# Minibinder mutants against a cytochrome b5 heme-binding domain-containing protein

The target is a cytochrome b5 heme-binding domain-containing protein.

Target sequence: MSEKSYTAAEVAAHNTEGDCWVIIGDDVYDVTEFLPDHPGGKKAILLFAGKDATEEFDMLHERRVIKKYAPKAHLGKLAKFYITSCINFDYIRLVFKFVSNVGVHRKSA

Starting binder sequence: SMAEYYGRALYMADLFIKELFDIIDGDYTEGDLERFFDDARRQVSPKFVRGFERLRDIKIAEKRANQ

All structures and outcomes here are computed, so every change in binding is a prediction rather than a measurement.

## Helix 1 and the edge of helix 3

Problem: Asp25, on the binder's helix 1, lies against the target's Lys43 and forms a salt bridge with it. What does D25S do?

Solution: The mutant is predicted to bind more weakly than the starting design and is set aside. It cannot be placed reliably on the target, but a neutral serine would give up the charge pairing with Lys43, which probably explains the loss.

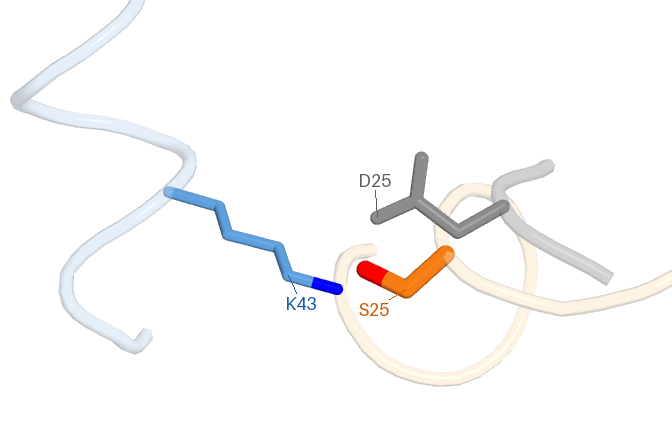
D25S overlaid on the earlier pose near target Lys43, with the old side chain gray, the new one orange and target residues blue. These views use one predicted model apiece and draw its polar contacts as dashes; the text counts only contacts that most of the models share.

Problem: Binder Glu19, also on helix 1, has no lasting contact with the target. Does reversing its charge with E19R matter?

Solution: The mutation is predicted to be harmless, but it brings no gain, so Glu19 stays. Arginine finds no regular partner either, which fits a position outside the interface.

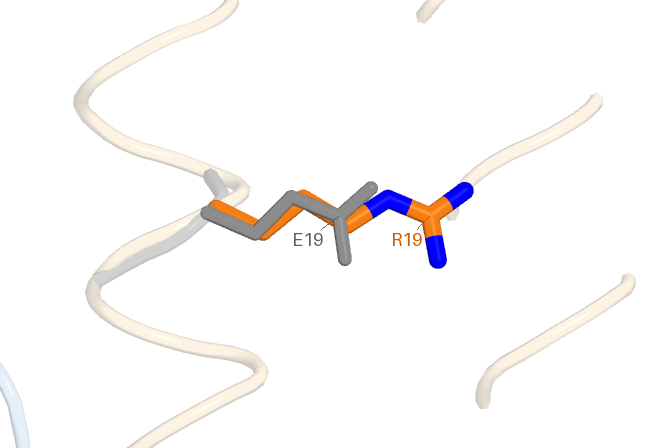
E19R, with no target residue near enough to be drawn.

Problem: Arg50, on the binder's helix 3, only grazes the target's Met59. How does R50F fare?

Solution: R50F is expected to hurt, and it is dropped. The mutant's position on the target is uncertain, and arginine's faint contact does not explain the result.

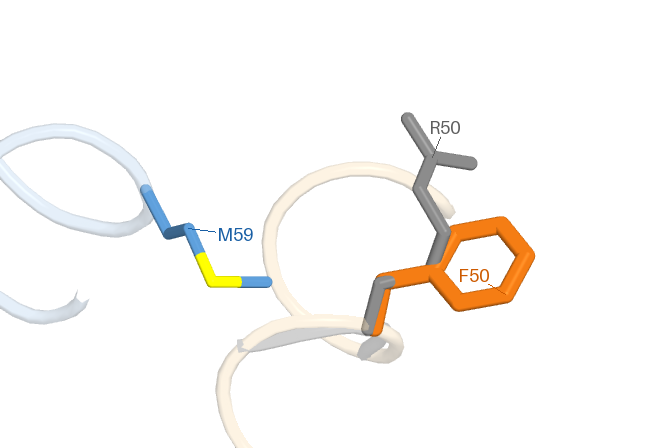
R50F overlaid on the earlier pose, beside target Met59.

Problem: Binder Phe21 rests against the target's Lys43, Ala44 and Leu47. What follows when F21M replaces its ring with a flexible chain?

Solution: This mutant is predicted to bind much more tightly and becomes the best design so far. Met21 keeps the contacts with Lys43 and Ala44 and lets go of Leu47, while binder Asp22 gains a salt bridge to Lys43. A slimmer hydrophobic side chain may fit this target helix more easily, letting the neighbouring charges meet.

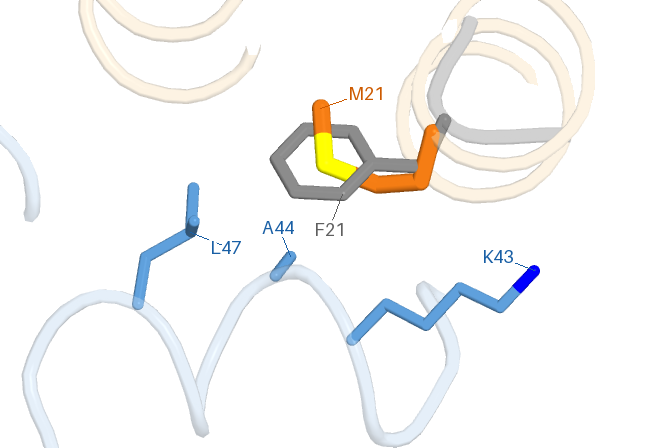
F21M with target Lys43, Ala44 and Leu47.

## Helix 3 opposite the target's Glu56

Problem: In the design carrying F21M, binder Arg54 forms salt bridges with target Glu55 and Glu56 and lies against Glu56 and Met59. What is the effect of R54D?

Solution: The mutation is predicted to be very harmful, so Arg54 stays. No dependable binding arrangement emerges. Aspartate would face the glutamates with a like charge, probably turning attraction into repulsion.

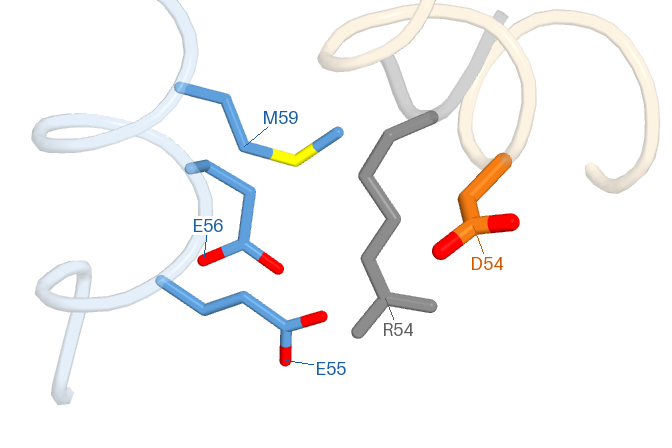
R54D overlaid on the earlier pose, with target Glu55, Glu56 and Met59.

Problem: Binder Ile58 touches the target's Leu47, Phe48 and Glu56. How does I58R suit this mixed surface?

Solution: The mutant is predicted to bind more weakly and is not kept. Arg58 pairs with Glu56 and still touches target Phe48, and binder Arg54 now leans on target Glu55, but position 58 loses Leu47. The new salt bridge apparently does not repay the lost hydrophobic packing.

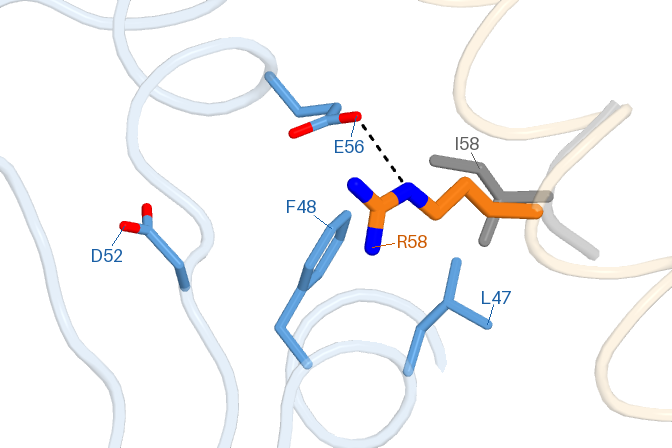
I58R with target Leu47, Phe48, Asp52 and Glu56.

Problem: R54V puts a small, uncharged side chain where binder Arg54 meets target Glu55, Glu56 and Met59. What happens?

Solution: This is expected to hurt badly, and arginine again remains. The complex is too uncertain for its contacts to be read. Since valine brings no repelling charge, the two mutants at this position together suggest that arginine's positive charge and reach are valuable in themselves.

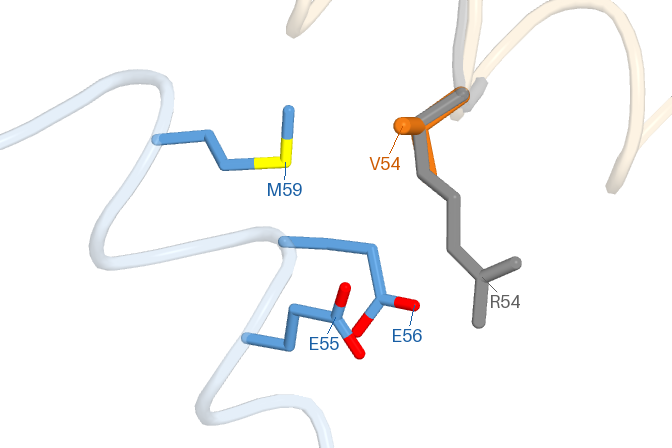
R54V overlaid on the earlier pose, with target Glu55, Glu56 and Met59.

## The target's stretch from Gly40 to Leu47

Problem: Binder Lys18 sits against Gly40 in a target loop. What comes of K18M, which has similar length but no charge?

Solution: K18M is predicted to be harmful and is left behind. Met18 still touches Gly40, and their backbones even form a hydrogen bond. The contacts therefore do not explain the loss, though the missing positive charge may contribute.

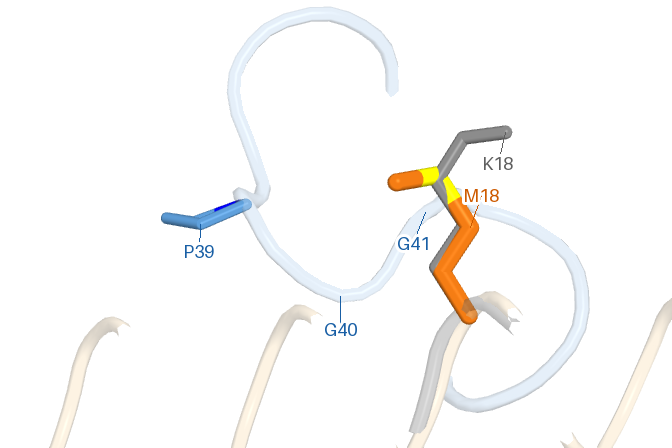
K18M with target Pro39, Gly40 and Gly41.

Problem: On helix 3, binder Lys59 lies against the target's Leu47. How does the hydrophobic replacement K59V compare?

Solution: The mutant is predicted to bind far more weakly, so lysine is retained. No well-defined placement is found. Lysine's long hydrocarbon stem can serve as a packing surface, and valine may be too short to reach Leu47; its branching also suits helices less well.

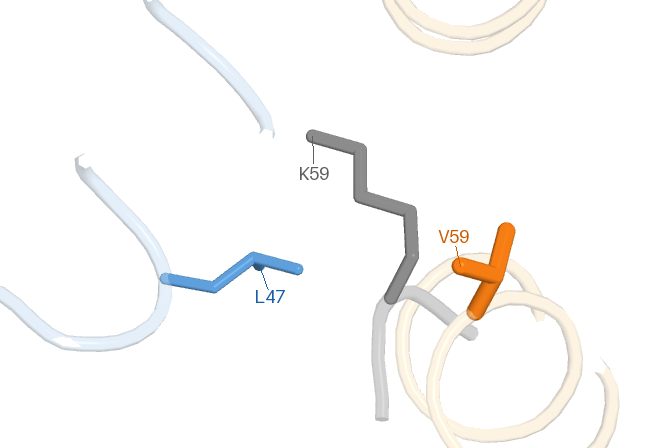
K59V overlaid on the earlier pose, beside target Leu47.

Problem: K59E reverses the charge of that same binder lysine next to target Leu47. What is the result?

Solution: It too is expected to hurt greatly and is discarded. The binding geometry is again unresolved. Glutamate has a shorter nonpolar stem and would bring its charge nearer the leucine, consistent with a need for nonpolar reach.

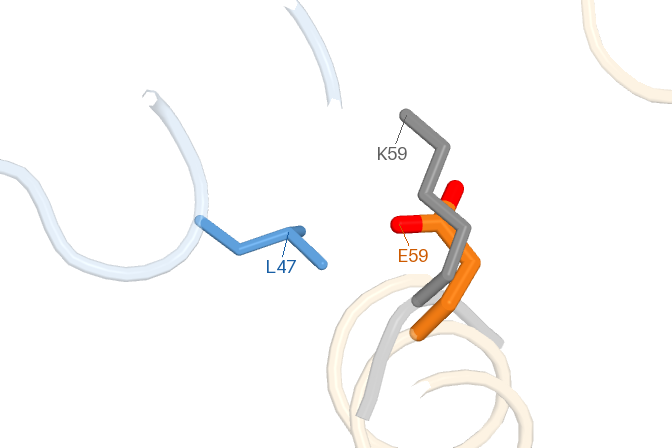
K59E overlaid on the earlier pose, beside target Leu47.

Problem: Back on helix 1, what happens when K18E makes binder Lys18, the neighbour of target Gly40, acidic?

Solution: The mutation is predicted to be very harmful, and Lys18 stays. The mutant's contacts cannot be assigned with confidence. Lysine ranks above methionine, and glutamate costs the most, suggesting a preference for positive charge even though Lys18 makes no salt bridge to the target.

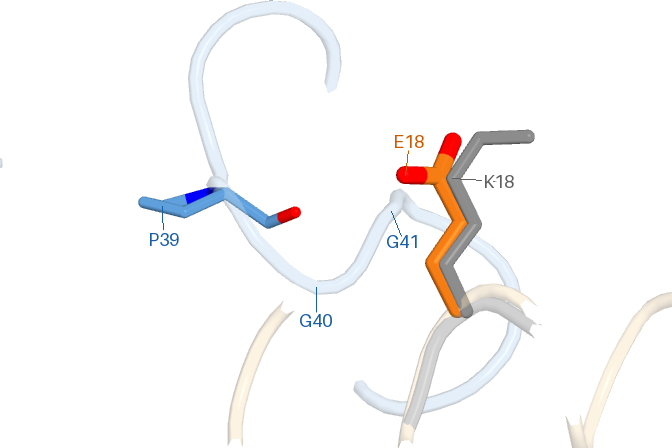
K18E with target Pro39, Gly40 and Gly41.

Problem: Binder Asp22 forms a salt bridge with target Lys43. What does D22N, swapping the acid for an amide of similar shape, do?

Solution: The mutant is predicted to bind much more weakly and is rejected. It settles into no reliable arrangement. Because the size hardly changes, the lost charge is the likely cause, supporting the idea that this salt bridge is part of the benefit of F21M.

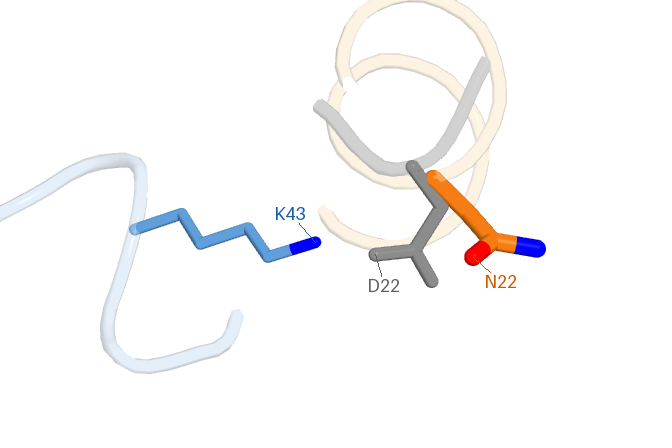
D22N overlaid on the earlier pose, beside target Lys43.

## Around the target's Leu60 and His61

Problem: In the best design so far, binder Leu10 on helix 1 just brushes target Leu60, His61 and Val65. How does the small, polar replacement L10S fare?

Solution: L10S is predicted to be helpful and is carried forward with F21M. Ser10 lightly touches the same residues, plus target Glu62. Elsewhere, the backbone of binder Ala3 gains a hydrogen bond to target Arg64, and binder Asp14 comes against target His38. Removing a bulky side chain that packs little may let helix 1 seat better.

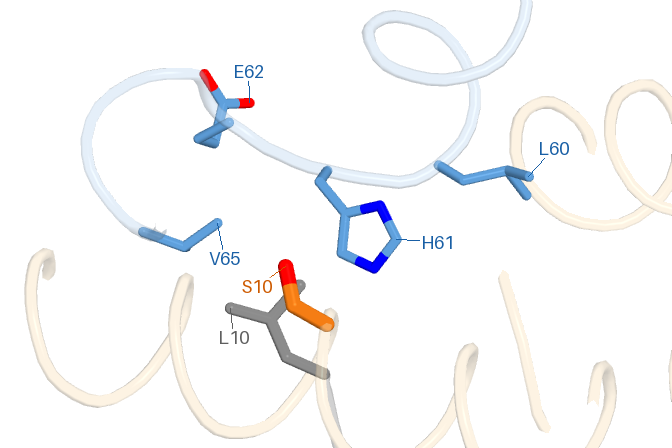
L10S with target Leu60, His61, Glu62 and Val65.

Problem: The binder's own Phe48, on helix 3, rests on target Leu60. What does enlarging the ring with F48W do?

Solution: The mutation is expected to hurt and is not adopted. Trp48 still meets Leu60, but the hydrogen bond from binder Ala3 to target Arg64 disappears. The larger ring finds no new partner and may nudge the binder out of position.

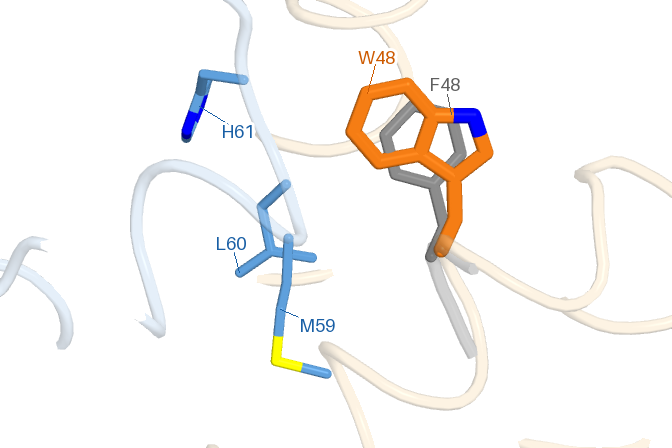
F48W with target Met59, Leu60 and His61.

Problem: Binder Asp14 nestles among target His38, Pro39, Gly40 and His61, and hydrogen-bonds to His61. What is the effect of D14S?

Solution: This mutant is predicted to bind far more weakly, so Asp14 stays. Ser14 touches only Pro39. More distant links also go: binder Ala3 to target Arg64, binder Lys47 to the backbone of target Asp58, and the salt bridge from binder Arg54 to target Glu55. Aspartate seems to anchor the binder between the target's loops, a gap serine is probably too short to span.

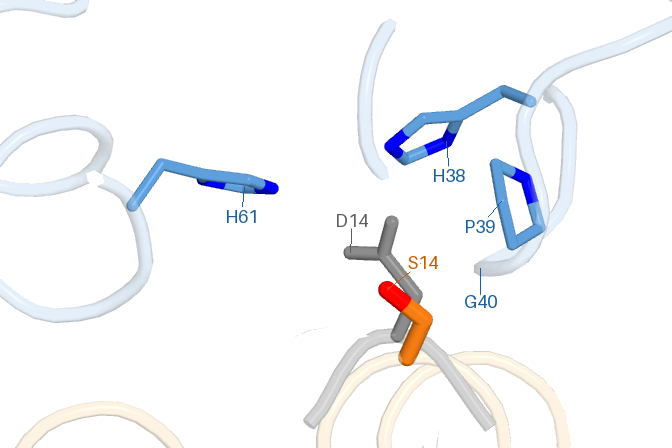
D14S with target His38, Pro39, Gly40 and His61.

Problem: D14E keeps the charge of binder Asp14 and lengthens it by one carbon, amid the same target histidines, proline and glycine. How does it compare?

Solution: D14E is predicted to be very harmful as well and is dropped. Glu14 touches all the same residues and hydrogen-bonds to both His38 and His61. However, the binder shifts, and its Ala3 and Lys47 lose their hydrogen bonds to target Arg64 and Asp58. The longer acid appears to satisfy its neighbours at the expense of the overall fit.

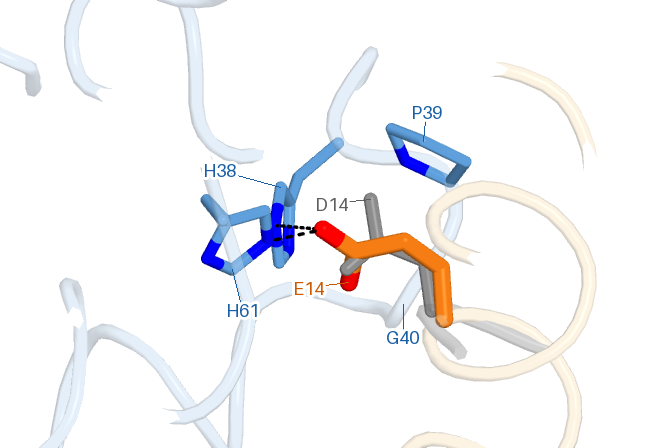
D14E with target His38, Pro39, Gly40 and His61.

## Helix 3 against the target's leucines

Problem: What happens when K59W replaces binder Lys59, lying along target Leu47, with a large aromatic side chain?

Solution: The mutant is predicted to bind more weakly, and Lys59 remains. Trp59 keeps the Leu47 contact, while binder Ile17 and Met21 gain contacts with target Gly40 and Leu47, respectively. Binder Glu62 leaves Leu47 for a salt bridge with target Lys51. Tryptophan's reach may be why it costs less than valine or glutamate, though its bulk seems to rearrange the packing unfavorably.

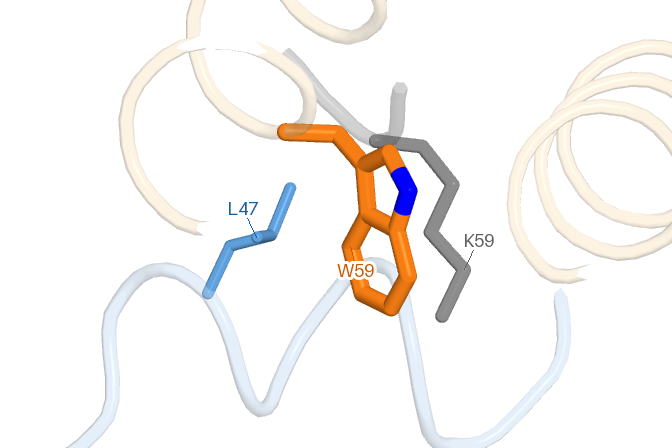
K59W with target Leu47.

Problem: F48Q exchanges the ring of binder Phe48, which touches target Leu60, for a flexible amide. What is the outcome?

Solution: F48Q is expected to help, and it is kept. Gln48 stays against Leu60 and adds a hydrogen bond to its backbone. Binder Ser10 and Asp14 gain hydrogen bonds to target His61 and His38, respectively, and binder Arg54 gains contact with target Met59. The link from binder Ala3 to target Arg64 is lost, as with F48W, so that loss alone is unlikely to decide either result. Glutamine probably suits the site because it is slim and can engage the backbone while still packing.

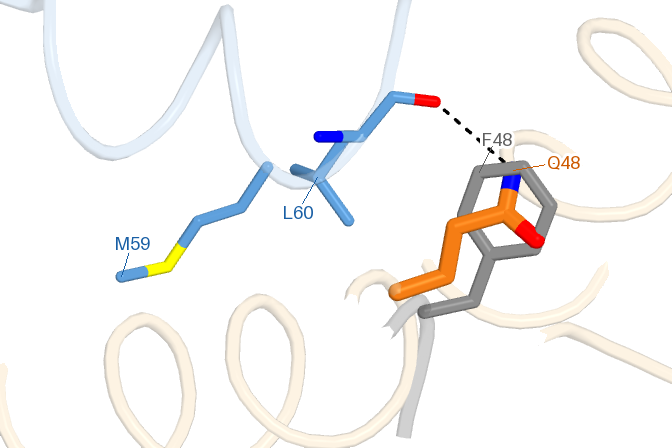
F48Q with target Met59 and Leu60.

## The whole interface

The best design overall carries L10S, F21M and F48Q. It is predicted to bind much more tightly than the starting design, and its interface is modelled with confidence.

Final binder sequence: SMAEYYGRASYMADLFIKELMDIIDGDYTEGDLERFFDDARRQVSPKQVRGFERLRDIKIAEKRANQ

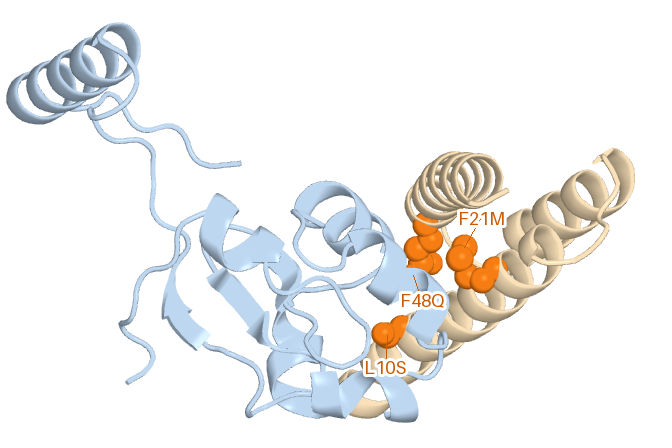
The final complex, with the target pale blue, the binder pale orange and the side chains that differ from the start as orange spheres.

On the binder's helix 1, the predictions favor aspartate at 14, bonded to target His38 and His61, with a small polar serine at 10 nearby. They prefer lysine at 18 beside target Gly40, flexible methionine at 21 against target Lys43 and Ala44, and acids at 22 and 25 to pair with Lys43.

On helix 3, they favor glutamine at 48 for the backbone of target Leu60 and arginine at 54 for target Glu55 and Glu56. Hydrophobic isoleucine at 58 and the long stem of lysine at 59 cover target Leu47. Arginine is preferred to phenylalanine at 50, for unclear reasons.

The predictions argue against removing or reversing the interface charges, shortening or lengthening binder residue 14, and placing arginine at 58 or tryptophan at 48 or 59. An added hydrogen bond or salt bridge is not enough by itself to improve predicted binding.